Nanobody design against a bacterial four-helix bundle protein

The target is a bacterial protein, or possibly one domain of it, that folds into a bundle of four helices. The site is a largely helical surface where acidic side chains lie among basic, polar and hydrophobic ones.

Target sequence: MGNYKELIVWQKSVDLVTDIYSCTKNFPKEELYSLTSQIRRSSISIPSNIAEGHSRRSQIDYLQFLKIARGSCAEFETQLIISKNLNYLNTDEFDHLSKKSEEIAKMLNALITKLQTNS

Starting nanobody, 123 residues: QVQLVETGGGLVQAGGSLRLSCAASGSIDSIRYMGWFRQAPGKEREFVATINVRFGSTYYADSVKGRFTISRDNGKNMVYLQMHSLKPEDTAIYYCAAGPTFLIRRPNGVDYWGQGTQVTVSS

Predicted complex (target, then binder):
Amino acid sequence: MGNYKELIVWQKSVDLVTDIYSCTKNFPKEELYSLTSQIRRSSISIPSNIAEGHSRRSQIDYLQFLKIARGSCAEFETQLIISKNLNYLNTDEFDHLSKKSEEIAKMLNALITKLQTNS
Amino acid sequence: QVQLVETGGGLVQAGGSLRLSCAASGSIDSIRYMGWFRQAPGKEREFVATINVRFGSTYYADSVKGRFTISRDNGKNMVYLQMHSLKPEDTAIYYCAAGPTFLIRRPNGVDYWGQGTQVTVSS
């Protein structure tokens, strides 16, 4: 089955996107087409790639898209660190977003390992 | 438009327990987080607890950790604050809070407030 919307990892990834859009509203306007755009894009890529991979009828394709989503998590975490170092995020915001991203990455890793082991 | 209605406040002796309820109504589909703040006389409004209403993850202020539990019903429009081992220092007006992100941990991040319910803990 079926509907990627029932996947917990997808649901948590969408929730992360909602959080980052709120946190980045107050980033400096000079970042709108730079860091703000990049971190929003990487965050969106996580649930987007989970959904696309799950919608394919090929386990090989599913695995490939999950690896892309995992890569987007690493890109996103890098951009979170940069945002914290530039004082665009305070410690509470960074810790929350980083913890959610780490949880999603762990869920993706577990799923990737499971699919590789069983195929 | 979201309305939040608190119930369950009252007078309780120190060491006692009390359960607060918050009912959300209206356009609640956009709410992802609900929680509680409190305000003691002469003090600023203070964060108590929050819950992600979809996933159930919780976050507590250090002052209540281990004594208070925030929970939700399956319908996602009721949130509860179970308070145990109550102290006179817990006396305050307790406010339900709601919003779309975890930023409701701060007053500026709250989109909707309830009117508050009084909790008084006598020694």

Both chains are numbered sequentially, without an antibody numbering scheme. All structures and binding outcomes here are computed predictions, not measurements.

The starting binder's CDR2 meets the target's Q11, K12 and D15. Its CDR3 rests against target residues T18, D19, S22, C23 and H96 and forms salt bridges with D92 and E93. All mutations are in the binder, and each variant is built on the best design so far and compared with it.

Variant 1. Under N52H, predicted affinity for the target goes up. In CDR2, N52 hydrogen-bonds to the target's D15. Histidine keeps that bond and also packs against D15, so the gain plausibly comes from adding ring surface without giving up a donor for the carboxylate. N52H is carried forward.

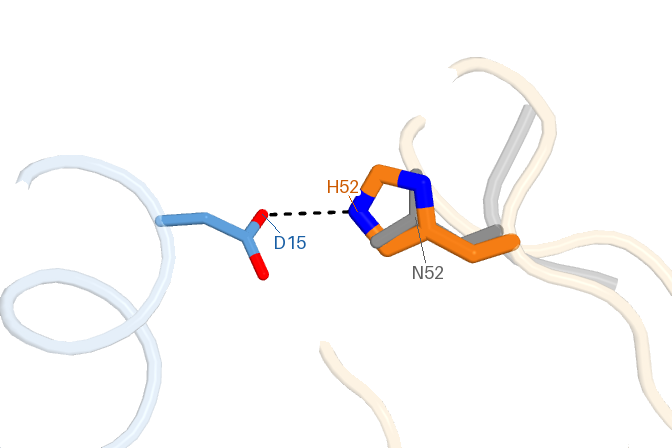
N52H beside the target's D15, with the old side chain gray, the new one orange and target residues blue. These views use one predicted model apiece and draw its polar contacts as dashes; only those that persist from model to model count as bonds in the text.

Variant 2. F55Y leaves the nanobody a much weaker binder in the model. In CDR2, F55 lies against the target's Q11, K12 and D15, whereas the tyrosine variant has no reliable placement. Only a hydroxyl is added, which suggests a close fit around the ring, though no specific clash can be identified. F55 stays.

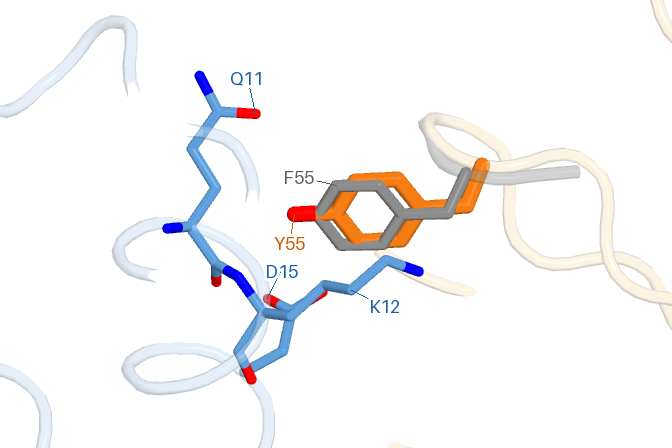
F55Y with target residues Q11, K12 and D15.

Variant 3. With F55M and Y59W, the binder is expected to bind far less tightly. Its position on the target becomes uncertain. Methionine replaces the flat ring at 55 with a flexible chain, and tryptophan removes the hydroxyl of Y59, a CDR2 residue that hydrogen-bonds to the target's D92. Either could contribute, and neither is kept.

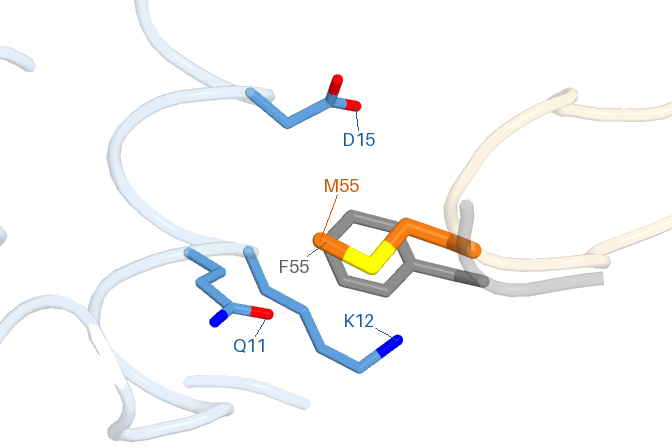
F55M with target residues Q11, K12 and D15.

Variant 4. With F55L and F102E, computed binding comes out much weaker than for the best design so far. No dependable complex emerges. Leucine removes the aromatic ring at 55. In CDR3, F102 packs against the target's D19, C23, E93 and H96, so glutamate would bring negative charge close to acidic residues. Repulsion is plausible but cannot be separated from the change at 55. Both are dropped.

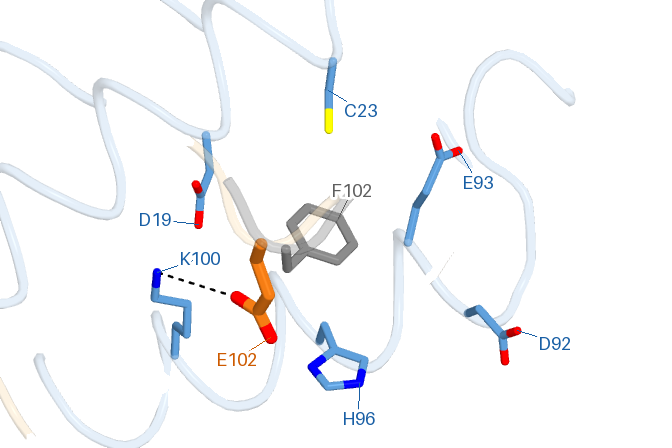
F102E with target residues D19, C23, D92, E93, H96 and K100.

Variant 5. In the R54T and L103Q variant, predicted recognition of the target is far poorer. R54 in CDR2 hydrogen-bonds to the target's Q11, which the shorter threonine may not reach. L103 in CDR3 rests on the target's S22, and glutamine makes that position polar. The model cannot place this variant with confidence, so the cause is unresolved and both mutations are discarded.

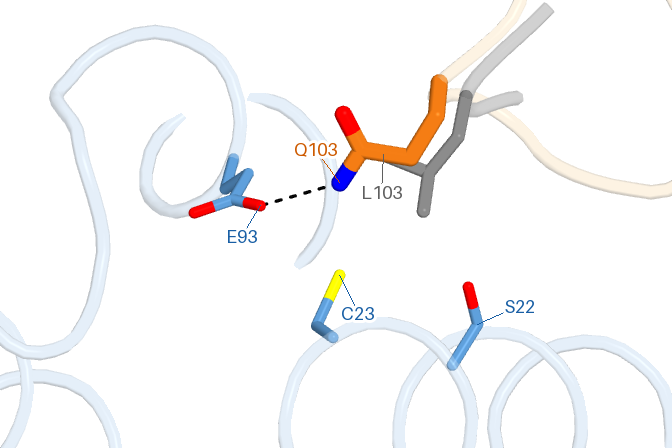
L103Q with target residues S22, C23 and E93.

Variant 6. Together, Y33F, F55Y and Y59R are predicted to weaken binding sharply. Again the binding geometry is uncertain. Y33 in CDR1 only grazes the target's D15, D19, H96 and K100, while Y59 bonds to D92. Because F55Y is very damaging alone, this variant says little about the other mutations. None is retained.

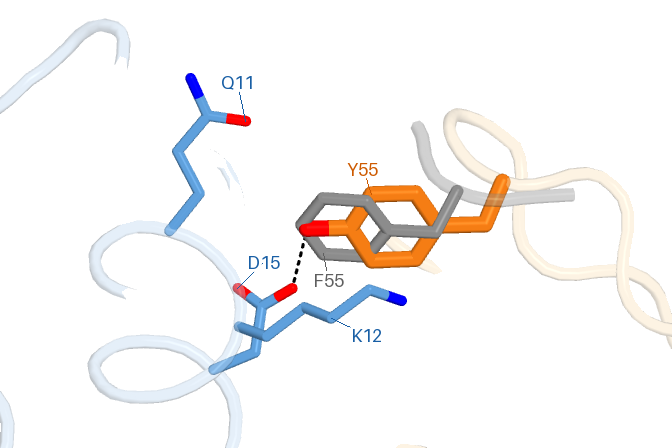
F55Y with target residues Q11, K12 and D15.

Variant 7. Under S57Y, Y59I and G109R, modelled affinity rises. In CDR2, S57 has no consistent contact, but tyrosine reaches the target's H96, K100 and E103 and hydrogen-bonds to E103. I59 gives up the bond to D92 and packs on H96. In CDR3, R109 bonds to the target's N26, where glycine offers no lasting contact. The binder also shifts: R32 in CDR1 gains a salt bridge to the target's D19, a bond to the D15 backbone and packing on T18, while R105 in CDR3 loses its bond to H96. Broader coverage probably explains the gain, though no single mutation can be credited. All three are carried forward.

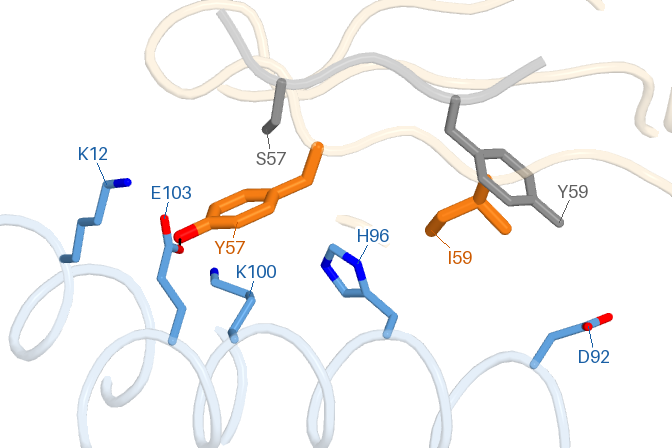
S57Y and Y59I with target residues K12, D92, H96, K100 and E103.

Variant 8. F102H, L103S and R106K leave a far weaker predicted binder. F102 by now also packs on the target's L97. The more polar histidine keeps D19 and H96 but loses C23, E93 and L97. Position 103 makes only glancing contact before and after. Lysine at 106, also in CDR3, merely brushes the target's E93, with which arginine forms a salt bridge. These losses appear to outweigh new contacts from binder residues Y33 and T101, and the set is dropped.

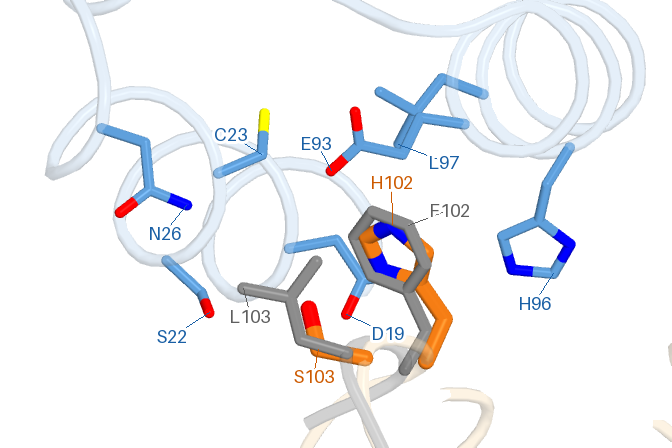
F102H and L103S with target residues D19, S22, C23, N26, E93, H96 and L97.

Variant 9. With I59S, F102V and L103Y, the binder is expected to bind less tightly. Serine loses the packing of I59 on the target's H96, and valine retains only D19 among the partners of F102. Y103 now packs on H96 and the binder's Y33 bonds to K100, but these apparently do not make up for shrinking the hydrophobic side chains. The best design so far is unchanged.

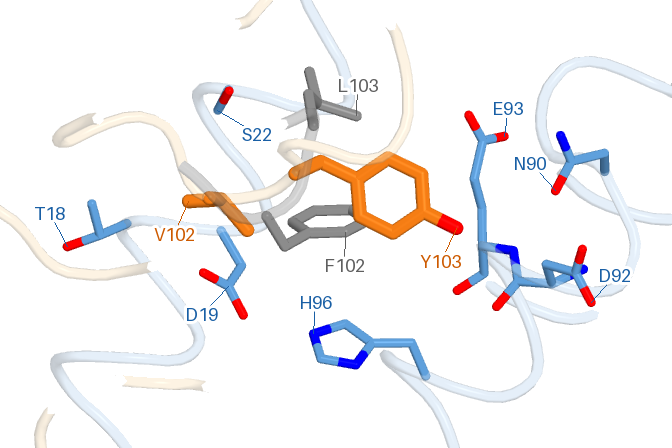
F102V and L103Y with target residues T18, D19, S22, N90, D92, E93 and H96.

Variant 10. With L103F and R105H, computed binding comes out much stronger. Histidine trades the salt bridge between R105 and the target's D92 for a hydrogen bond and packing on the same residue. L103 touches the target only lightly, and F103 makes no persistent contact. Nearby, the binder's T101 packs on S22, and its I104 gains packing on H96 and a backbone hydrogen bond to the target's N90. CDR3 may therefore sit better as a whole, but the contacts do not reveal which mutation is responsible. Both are carried forward.

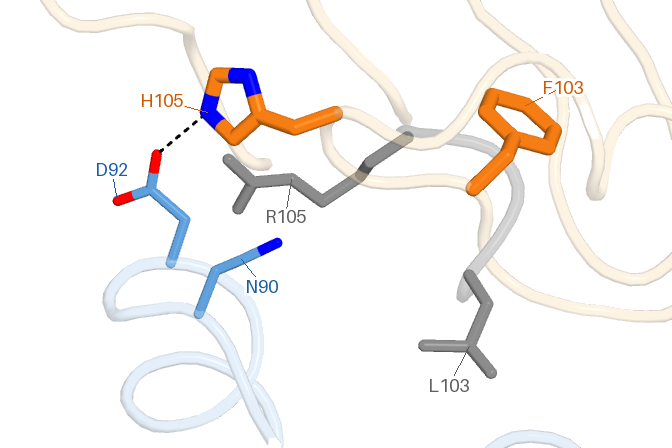
R105H and L103F, with the two binders superposed, beside target residues N90 and D92.

Variant 11. In the H52P, I59S and R106K variant, predicted recognition is much poorer. No trustworthy arrangement of the complex is found. Proline cannot donate the bond that H52 makes to the target's D15 and may distort CDR2. Serine offers less surface to H96, and lysine replaces the arginine that packs and pairs with E93. Any of these could matter, and none is kept.

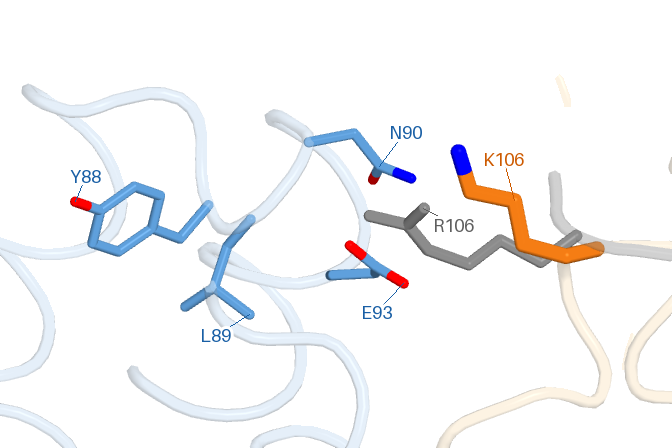
R106K, with the two binders superposed, beside target residues Y88, L89, N90 and E93.

Variant 12. R32Q is predicted to weaken binding. R32 forms salt bridges with the target's D15 and D19, bonds to the D15 backbone and packs on T18, despite the like charge of K100 nearby. Neutral glutamine only skims D15. The binder's Y33 gains a bond to K100, while I104 loses its bond to N90. Arginine's charge and reach seem to outweigh any repulsion, and R32 stays.

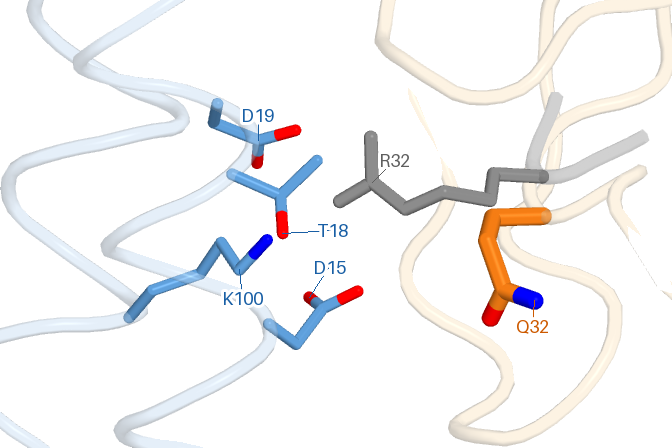
R32Q with target residues D15, T18, D19 and K100.

Variant 13. Under R32N, predicted affinity falls. Asparagine also makes only faint contact with the target's D15, and the binder's Y33 again bonds to K100. This time the I104 bond to N90 survives, which points to the lost arginine contacts as the cost common to both amides. R32 is retained.

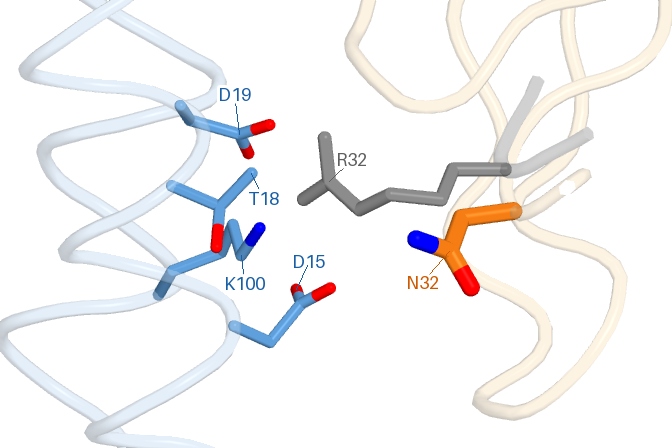
R32N with target residues D15, T18, D19 and K100.

Variant 14. Y33R and H105K leave the nanobody a much weaker binder in the model. Y33 now packs on and hydrogen-bonds to the target's D19 and H96. Arginine forms a salt bridge to D19 and keeps a bond to H96, but loses the packing and brings positive charge near K100. K105 still packs on D92, with a salt bridge replacing histidine's hydrogen bond. The binder also loses F102 packing on D19 and the I104 bond to N90. The added salt bridges apparently cannot compensate for a poorer fit, and both mutations are dropped.

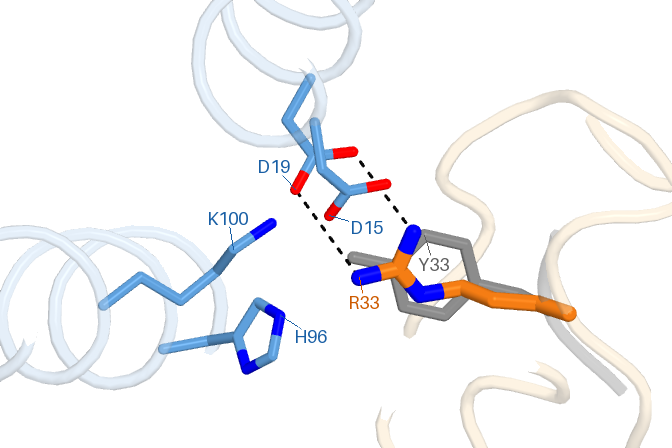
Y33R with target residues D15, D19, H96 and K100.

Variant 15. With F55V, Y57K and H105S, the binder is expected to bind far less tightly. The model settles on no reliable pose. Each mutation removes a ring from the interface: F55 from the target's Q11, K12 and D15, Y57 from H96, K100 and E103, and H105 from D92. Lysine at 57 might also be repelled by K100. Their effects cannot be separated, and none is adopted.

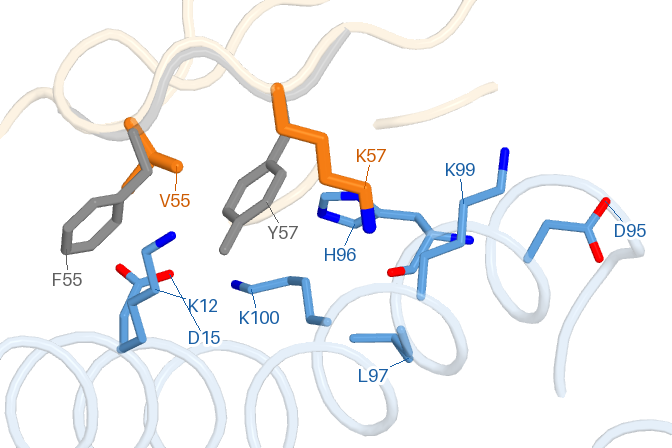
Y57K and F55V, with the two binders superposed, beside target residues including K12, D15, H96 and K100.

Variant 16. With R32H, Y33R and F102I, computed binding comes out far weaker. H32 has no stable contact. R33 takes over the salt bridges to the target's D15 and D19, but sits near K100 and lacks tyrosine's packing. I102 touches D19 and H96 but misses C23, E93 and L97. The binder's R106 gains packing on N26 and loses it on E93, and R109 comes away from C23. Moving the charge along CDR1 does not appear to offset these losses, so the set is discarded.

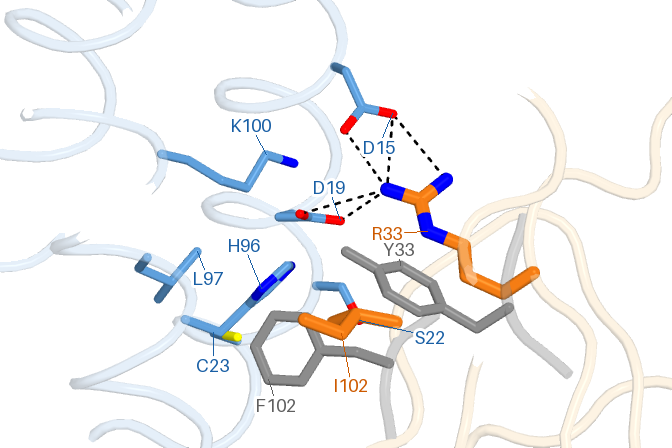
F102I and Y33R with target residues D15, D19, S22, C23, H96, L97 and K100.

The best design overall is variant 10, which carries N52H, S57Y, Y59I, L103F, R105H and G109R. It is predicted to bind much more strongly than the starting nanobody, with a confidently modelled interface.

Final sequence: QVQLVETGGGLVQAGGSLRLSCAASGSIDSIRYMGWFRQAPGKEREFVATIHVRFGYTIYADSVKGRFTISRDNGKNMVYLQMHSLKPEDTAIYYCAAGPTFFIHRPNRVDYWGQGTQVTVSS

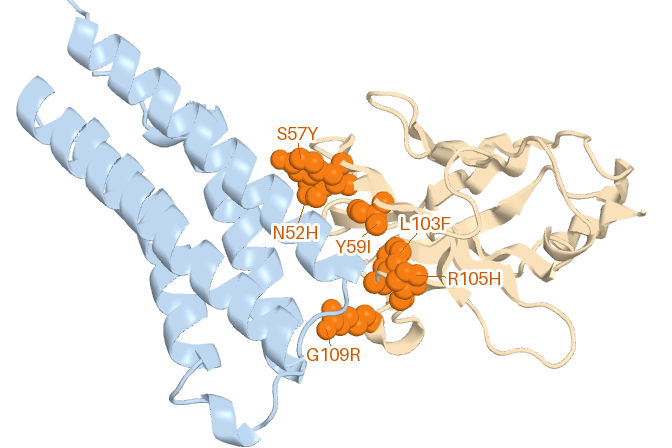
The final complex, with the target pale blue, the binder pale orange and side chains that differ from the start as orange spheres.

The predictions favor a binder that meets this target's acidic residues with both polar bonds and close packing. The clearest evidence, from single mutations, lies around the target's D15. Binder position 32 favors arginine, which bridges D15 and D19, over a neutral amide. Position 52 favors histidine over asparagine, and position 55 favors phenylalanine, where even tyrosine is costly.

The remaining preferences are inferred from combined mutations and the final contacts. They favor tyrosine at 33 against the target's D19 and H96, tyrosine at 57 reaching E103, and isoleucine at 59 on H96. In CDR3 they favor a large hydrophobic ring at 102 against C23 and L97, histidine at 105 on D92, and arginines at 106 and 109 paired with E93. Bonds from the binder's R54 to Q11, T101 to S22 and the I104 backbone to N90 also look worth preserving. F103 belongs to the best combination, although its contacts do not explain a role.

The predictions argue against neutralizing R32, altering F55, or putting a smaller or polar residue at 102. They also caution against trading well-packed rings for extra positive charge, especially near the target's K100, even where a new salt bridge forms.